How does an antibody grip a surface that is both charged and oily? This site on a bacterial DUF433 domain-containing protein mixes lysines with tyrosines and small hydrophobic residues, spread over helices and loops, so a binder must answer charge, shape and hydrogen bonding together. Nothing here has been tested at the bench: structures and binding outcomes alike are computed.

The target sequence is: MPKALKNYISYNPSILSGNATVSGTRIPVDRVFSLVKQGYSTSSLEEEFPHVEPKKIQNLIAYLMRAGLDAYETSRKIQVTS

The starting antibody Fv is: VH: EVKLEESGGGLVQPGGSMKLSCVASGFTVNEYYMNWVRQSPEKGLEWVAEIYLWGGRVGTHYAESVKGRFTISRDDSKSSVYLQMNNLRPEDTGIYYCTREGKGTPAYWGQGTLVTVSA VL: DIVLTQSPASLAVSLGQRATISCRASESVKLFFDSFMNWFQQKPGQPPKLLIYSADNLESGVPARFSGSGSGTDFSLNIHPMEEDDIAMYFCQQSLEYPVTFGGGTKLEIK

Here is the predicted structure of the unmutated complex.
């Protein structure tokens, strides 16, 4: 995992009792992921969080895609080697 | 006001040990990534070690040249970060800086503490 | 390891003119839509001081005559107009991956 990957998600004890937030905001990561699961596009997320720079939303989506691809690759390897 | 103050440097013979301290004020240490960076005329600026808390887990990373010999640690109650240096070598000589990093950016540096490893 | 190569190693610039310092990374320092390249100034007897972060963002309190540009592997620090206070060593630094690495430095002087 690249060192820089940790920069996109924050765990600050003073924010949401230390639950994950989008770095530089008070937005729960779980809320964004829930909206993506409901089918929100990148543009719909930008509309949902208009006070957040679009680049930050784009980076978060890219973060999600990477995490999902990594999880898929792990699951696929388990199926292949069983 | 963010401040970092290193101490504990000095002269030591090869094979010896030394512990550096970094006292932080103006922020909560466990909310940031804390690093040691050293500087020498021969090697320039060289990252040494990092300690962080991320997702409820403490993590550490070391430069290959110090792995197994140096240990970074912290004491949140004393707002302090430490670098235990064992089996010191002449190439470990340099000024050691404590840094606070946010979002991949080490914007805050202490004044440094000199470590000299010489026979 | 990502090696950072700065050029030139030494640069002399007349007052009021433009100084340009280059940094090339052996591998891309880009993750998603960000480049993890920083620029520091260091004067004798002082720790490095952050000037530019994430390739092109000016750190608070740094004069607007400093600017950064580049993406991926090729980066530049520009100083315009050159002032006497800018005589210093300049370093680039990548924070994409471990180990964190620095450039070898560029000595900037007045011509």
């Amino acid at each position: 995992m690249p060192k820089a990957l940790k920069n996109y998600i924050s765990y600050n004890p003073s924010i949401l009792s230390g639950n994950a937030t989008v770095s530089g905001t008070r937005i729960p990561v779980d809320r964004v992921f829930s909206l993506v699961k409901q089918g929100y596009s990148t543009s719909s997320l930008e509309e949902e969080f208009p006070h957040v720079e679009p680049k930050k939303i784009q980076n978060l989506i890219a973060y999600l895609m990477r995490a999902g691809l990594d999880a898929y690759e792990t699951s696929r390897k388990i199926q292949v080697t069983s | 006001e963010v401040k970092l103050e290193e101490s504990g440097g000095g002269l030591v013979q090869p094979g010896g040990s030394m512990k550096l301290s970094c006292v932080a004020s103006g922020f909560t240490v466990n909310e940031y990534y804390m690093n040691w960076v050293r500087q020498s005329p021969e090697k320039g600026l060289e990252w040494v070690a990092e300690i962080y808390l991320w997702g409820g887990r403490v993590g550490t990373h070391y430069a290959e040249s110090v792995k197994g010999r140096f240990t970074i640690s912290r004491d949140d109650s004393k707002s302090s970060v430490y670098l235990q240096m064992n089996n010191l070598r002449p190439e470990d000589t340099g000024i050691y800086y404590c840094t606070r990093e946010g979002k991949g950016t080490p914007a805050y540096w202490g004044q440094g503490t000199l470590v000299t490893v010489s026979a | 390891d990502i090696v950072l190569t700065q050029s030139p190693a030494s640069l002399a610039v007349s007052l009021g003119q433009r100084a340009t310092i280059s940094c090339r990374a052996s591998e891309s320092v880009k993750l998603f839509f960000d480049s993890f390249m920083n620029w520091f100034q260091q004067k004798p007897g002082q720790p490095p001081k952050l000037l530019i972060y994430s390739a092109d963002n000016l750190e608070s309190g740094v004069p607007a005559r400093f600017s950064g540009s580049g993406s991926g592997t090729d980066f530049s620090l520009n100083i315009h107009p050159m002032e006497e206070d800018d005589i210093a060593m300049y370093f680039c630094q990548q924070s994409l991956e471990y180990p964190v690495t620095f450039g070898g430095g560029t000595k900037l002087e007045i011509k």

Numbering runs sequentially along each chain, without an antibody numbering scheme. Residues marked VH or VL belong to the binder, and all others to the target. Each step alters the reference, meaning the best design so far, which is initially the starting Fv.

Is it correct to say that VH G104R with VL L96M outperforms the reference? No, it is predicted to bind far worse. In the reference, VH Gly104 grazes Asn7, and the backbone of VL Leu96 hydrogen-bonds to the backbone of Lys3 and Ala4. The variant has no reliable pose. Arginine may be too bulky for the glycine's place, but either substitution could be responsible.

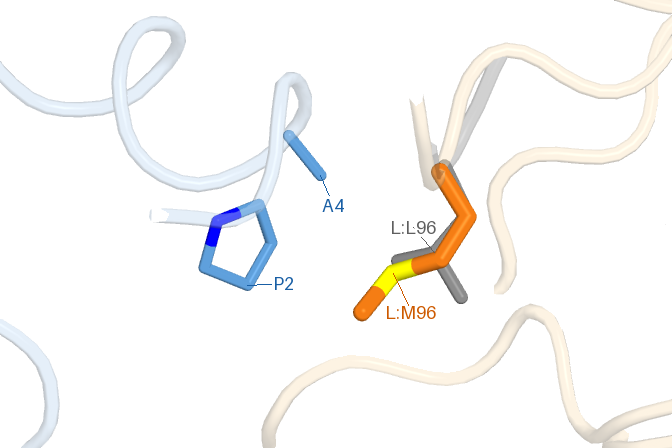
VL L96M near Pro2 and Ala4, with the old side chain in gray, the new one in orange and target residues in blue. In every panel, a dashed line is a polar contact in that particular model; the description keeps to bonds found in a majority of the models.

Is VL L31F/F32M/F36H an upgrade or a downgrade? A large downgrade in predicted binding. The original CDR-L1 residues surround Tyr8: VL Leu31 also covers Ala4 and Leu5, VL Phe32 reaches Leu5, Ala62, Tyr63 and Arg66, and VL Phe36 touches Ala4. Reshaping them together plausibly spoils a close hydrophobic fit, and the variant cannot be placed with confidence.

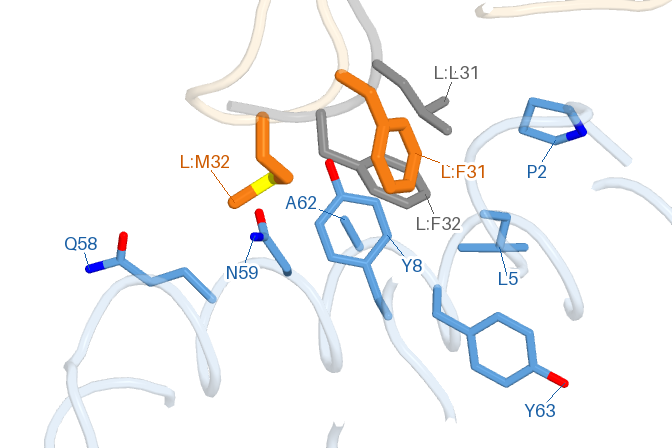
VL L31F/F32M beside Leu5, Tyr8, Ala62 and Tyr63.

Is VH G55W with VL F33H/E97D an upgrade? No, modelled binding falls sharply. VH Gly55 and VL Glu97 only brush Tyr11 and Lys3, respectively, whereas VL Phe33 lies against Lys55, Gln58 and Asn59. With the new pose uncertain, crowding by tryptophan and poorer packing by histidine are both possible causes.

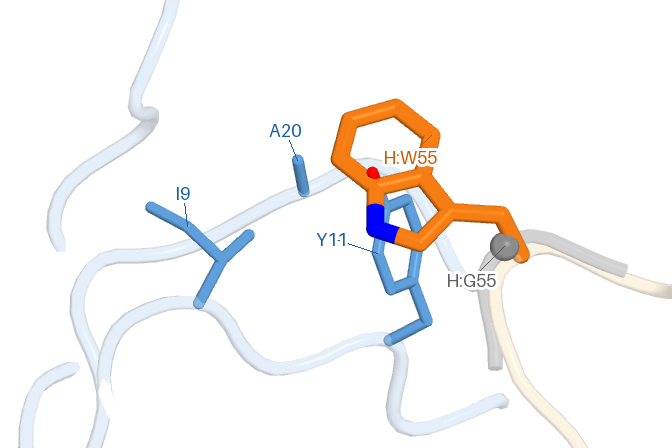
VH G55W near Ile9, Tyr11 and Ala20, with the variant laid onto the earlier pose.

Does VH K103S with VL F36V outperform the reference? No, it is expected to underperform badly. Serine removes a positive charge close to Lys56, which ought to help, but valine gives up the ring that VL Phe36 rests on Ala4 and Tyr8. That loss may outweigh any relief, though no dependable pose emerges to show it.

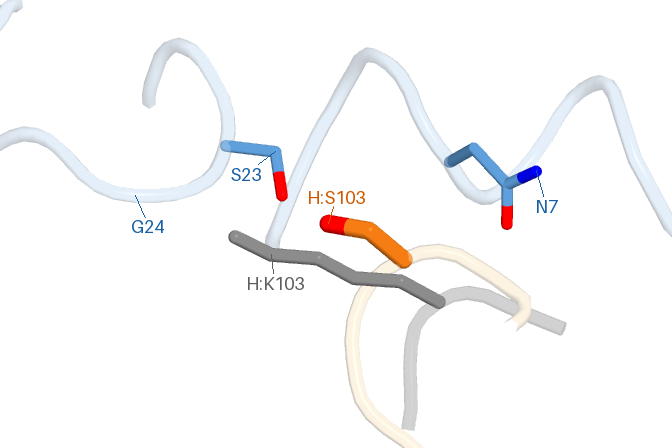
VH K103S near Asn7, Ser23 and Gly24.

Would you call VL F32G/F33Q an upgrade or a downgrade? The prediction is a steep downgrade. These neighboring phenylalanines cover the target's helical face from Lys55 to Arg66. Glycine has no side chain to offer and glutamine is polar and flexible, which probably explains why the variant finds no convincing placement.

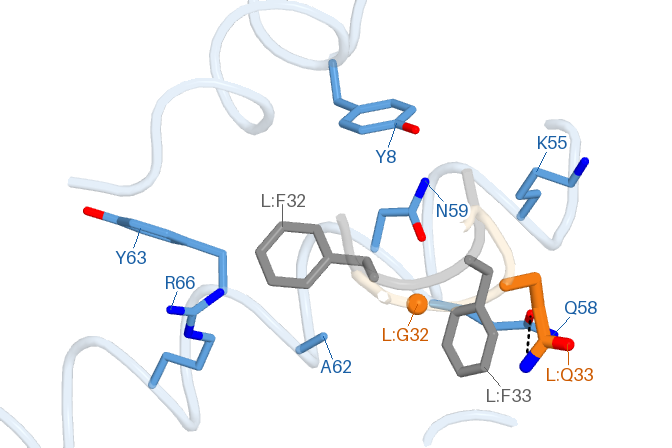
VL F32G/F33Q beside Tyr8, Gln58, Asn59 and Tyr63.

Is VH Y33W/K103E an upgrade over the reference? Yes, it is predicted to bind better. VH Trp33 packs against Lys6, as the tyrosine did. VH Glu103 replaces the positive charge near Lys56, touches Ser23, and hydrogen-bonds to the backbone of Gly24 and, through its own backbone, to Asn7. Elsewhere, VH Glu31 gains a hydrogen bond to Ser14, VH Leu53 meets Pro13 and VL Phe36 meets Asn7. Charge reversal is an attractive explanation, but neither substitution is tested alone. Both are carried into the new reference.

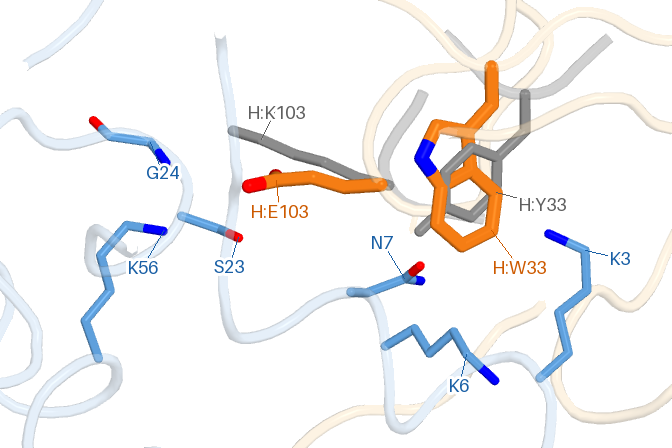
VH Y33W/K103E with Lys6, Asn7, Ser23, Gly24 and Lys56.

Is it fair to say that VH Y52L with VL D34N improves on this reference? No, computed binding is far poorer. VH Tyr52 packs against Lys6, which leucine hardly reaches. VL Asp34 hydrogen-bonds to Tyr8 and Asn59 and forms a salt bridge with Lys55, while neutral asparagine only skims them. The heavy chain picks up contacts, including VH Trp54 with Met1 and Ser10, but VH Glu31 lets go of Asn12 and Ser14. The new contacts apparently cannot replace the lost ring and charge.

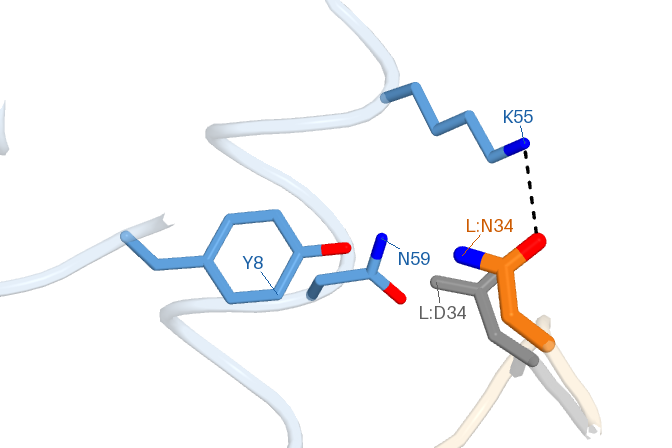
VL D34N with Tyr8, Lys55 and Asn59, with the old binder laid onto the new pose.

For binding, is VH W54Y with VL F36H/Y98F an upgrade or a downgrade? A predicted upgrade, and all three substitutions join the reference. VH Tyr54 keeps the tryptophan's packing on Lys6 and Tyr11, though not its hydrogen bonds to the backbone of Lys6 and Ile9. VL Phe98 stays against Lys3. VL His36 still touches Ala4 and trades packing on Asn7 and Tyr8 for a hydrogen bond to Tyr8. That bond may help, although the credit cannot be divided. F36H also appeared in the second step, so a losing combination need not condemn each of its members.

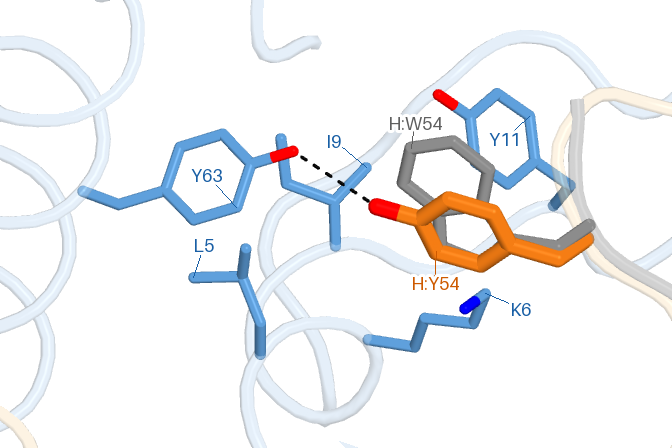
VH W54Y beside Lys6, Ile9 and Tyr11.

Is VL F32W/E97W an upgrade? No, it is a heavy loss in modelled binding, with no trustworthy pose. VL Phe32 nestles among Leu5, Tyr8, Ala62, Tyr63 and Arg66, where tryptophan may be too large despite being aromatic. The other tryptophan adds bulk and removes a negative charge at the edge of Lys3.

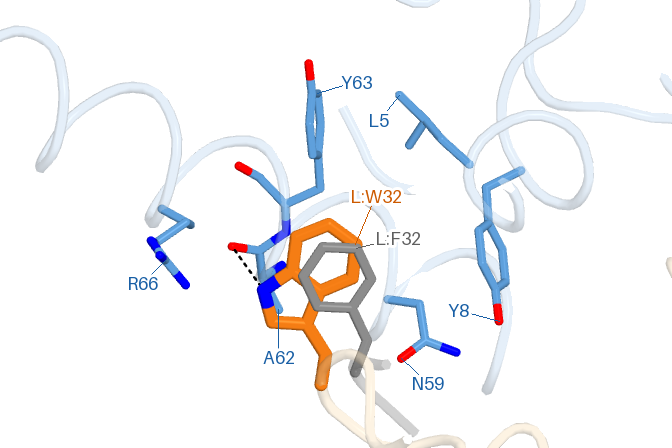
VL F32W among Leu5, Tyr8, Ala62, Tyr63 and Arg66.

Does VH W33F with VL S95T outperform the reference? Yes, it is expected to bind better, and both substitutions are kept. VH Phe33 packs on Lys6 like the rings before it, and VL Thr95 remains marginal to Lys3 and Ala4, so the local contacts do not explain the gain. The pose may settle slightly: VH Tyr54 now packs against Ile9 and hydrogen-bonds to its backbone, and VL Asp34 adds packing on Tyr8.

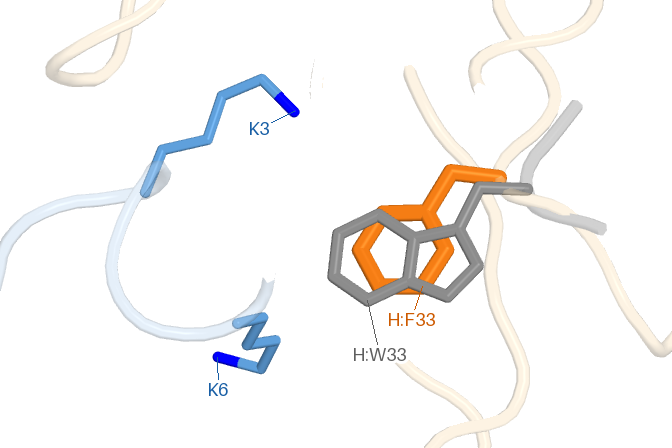
VH W33F near Lys3 and Lys6.

Is VH G104L with VL H36M a move up or down? Far down, by prediction. In the reference, the backbone of VH Gly104 hydrogen-bonds to Asn7, and VL His36 both packs on and hydrogen-bonds to Tyr8. Leucine may crowd the former contact, and methionine is a poor substitute for a polar ring. The variant's pose is unresolved.

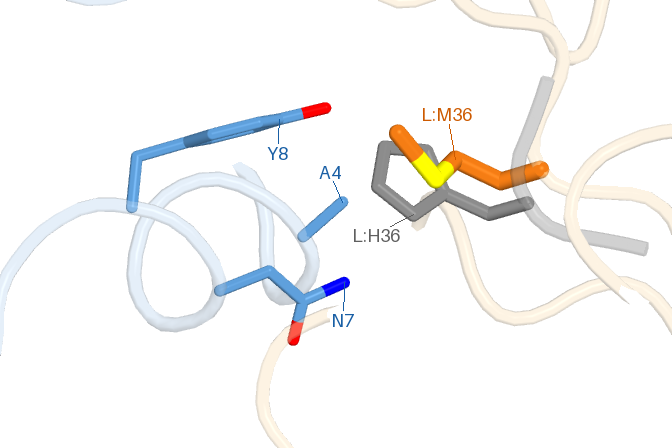
VL H36M near Ala4, Asn7 and Tyr8.

Is VH G104V with VL F33S an upgrade? No, predicted binding is much worse. VL Ser33 hydrogen-bonds to Asn59 but loses the phenylalanine's packing on Gln58 and Asn59 and its backbone bond to Lys55. VH Val104 gives up the backbone bond to Asn7. Next door, VH Glu103 swaps its backbone bond to Asn7 for a side-chain one and leaves Ser23 and Gly24, suggesting that a side chain at VH 104 disturbs the loop.

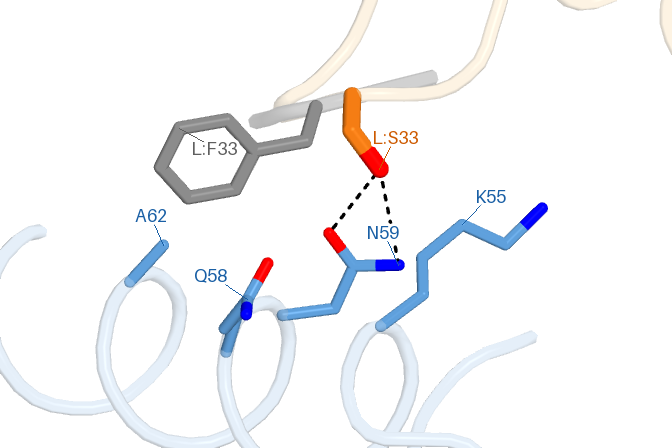
VL F33S beside Lys55, Gln58 and Asn59.

Is it correct that VH Y54W/G55F with VL F98D beats the reference? No, it is computed to fall far short and has no credible pose. VH Tyr54 lies against Lys6, Ile9 and Tyr11, but earlier references accommodate tryptophan there. Suspicion therefore leans toward the ring replacing VH Gly55 near Tyr11, or the loss of VL Phe98 from Lys3.

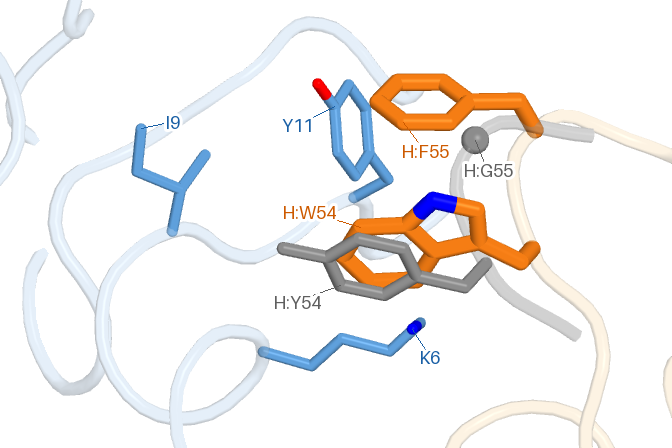
VH Y54W/G55F near Lys6, Ile9 and Tyr11, with the variant laid onto the earlier pose.

Does VL D34E/E97H amount to an upgrade or a downgrade? A large predicted downgrade, again without a secure placement. Glutamate keeps the charge of VL Asp34, but its extra carbon may misalign the bonds to Tyr8, Lys55 and Asn59. Histidine at VL 97 also removes an acid near Lys3, so length alone cannot be blamed.

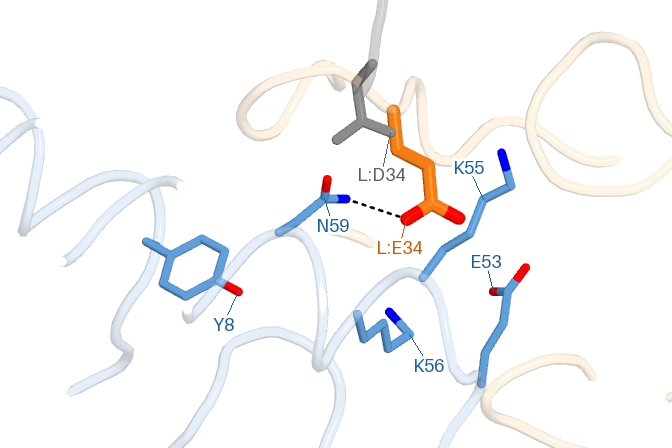
VL D34E near Tyr8, Lys55 and Asn59.

Is VL F32E/L96I an upgrade? No, expected binding drops steeply and the pose is left in doubt. Although Arg66 is nearby, glutamate would put a charge where VL Phe32 meets Leu5, Tyr8, Ala62 and Tyr63, a largely nonpolar patch. Isoleucine might also disturb the backbone pairing of VL Leu96 with Lys3 and Ala4.

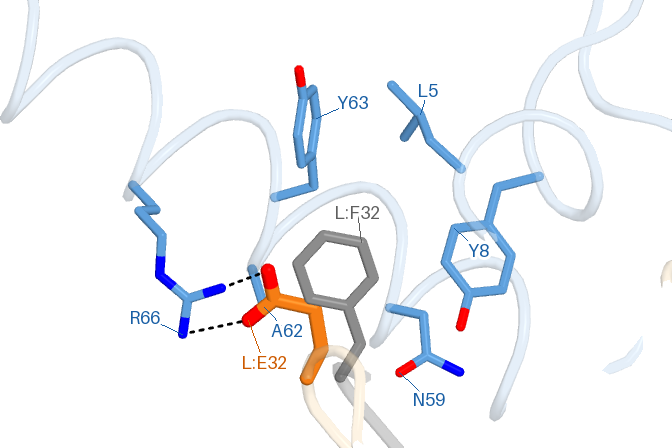
VL F32E among Leu5, Tyr8, Ala62, Tyr63 and Arg66.

Can VH G55T with VL F98N be said to outperform the reference? No, it is predicted to do far worse. VH Thr55 packs on Tyr11, which glycine only brushes, and VL Asn98 still touches Lys3. However, VH Tyr54 loses its packing and hydrogen bond with Ile9, and VH Glu103 loses its backbone bond to Asn7. A contact gained at one position may come at its neighbor's expense.

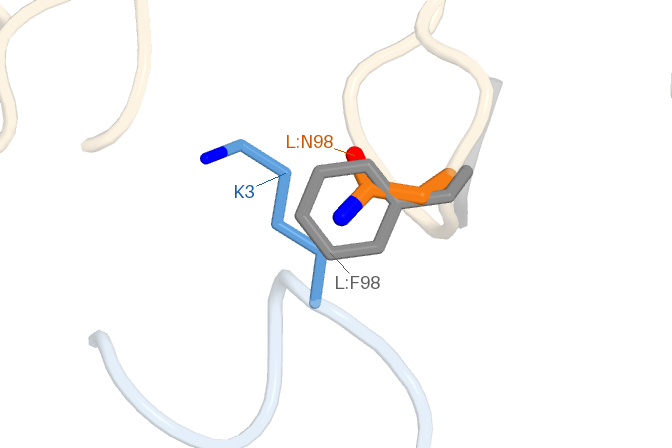
VL F98N beside Lys3.

The best design overall is thus the reference from the tenth step, carrying VH Y33F/W54Y/K103E and VL F36H/S95T/Y98F. It has a confidently modelled interface and is predicted to bind far better than the starting Fv.

Its sequence is: VH: EVKLEESGGGLVQPGGSMKLSCVASGFTVNEYFMNWVRQSPEKGLEWVAEIYLYGGRVGTHYAESVKGRFTISRDDSKSSVYLQMNNLRPEDTGIYYCTREGEGTPAYWGQGTLVTVSA VL: DIVLTQSPASLAVSLGQRATISCRASESVKLFFDSHMNWFQQKPGQPPKLLIYSADNLESGVPARFSGSGSGTDFSLNIHPMEEDDIAMYFCQQTLEFPVTFGGGTKLEIK

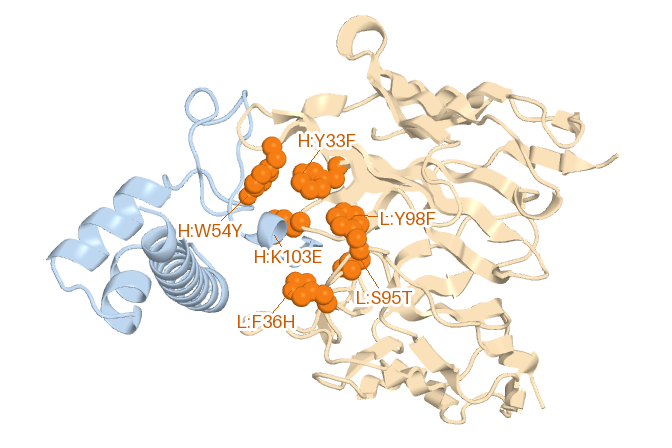
The final complex, with the target in pale blue, the binder in pale orange and side chains that differ from the start as orange spheres.

What, then, does this target want? The predictions favor acids facing its lysines: VH Glu50 and VH Glu101 at Lys3, VL Asp34 at Lys55, and VH Glu103, which forms a salt bridge with Lys56 in the final model. They also favor rings along the lysine side chains, with VH Phe33, VH Tyr52 and VH Tyr54 at Lys6 and VL Phe98 at Lys3. CDR-L1 supplies the close fit, with VL Leu31 and VL Phe32 on the hydrophobic patch around Leu5 and Tyr8, VL Phe33 against Gln58 and Asn59, and VL His36 hydrogen-bonded to Tyr8. VL Leu96 adds backbone pairing with Lys3 and Ala4.

The predictions disfavor adding side chains at VH Gly55 or VH Gly104, replacing VL Phe32, VL Phe33 or VL Leu96, neutralizing or lengthening VL Asp34, and removing the rings at VH 52, VL 36 or VL 98. Because every step combines substitutions, these warnings are inferred from patterns. Overall, the modelled site favors a binder that complements its positive charge while keeping the aromatic packing and backbone hydrogen bonds intact.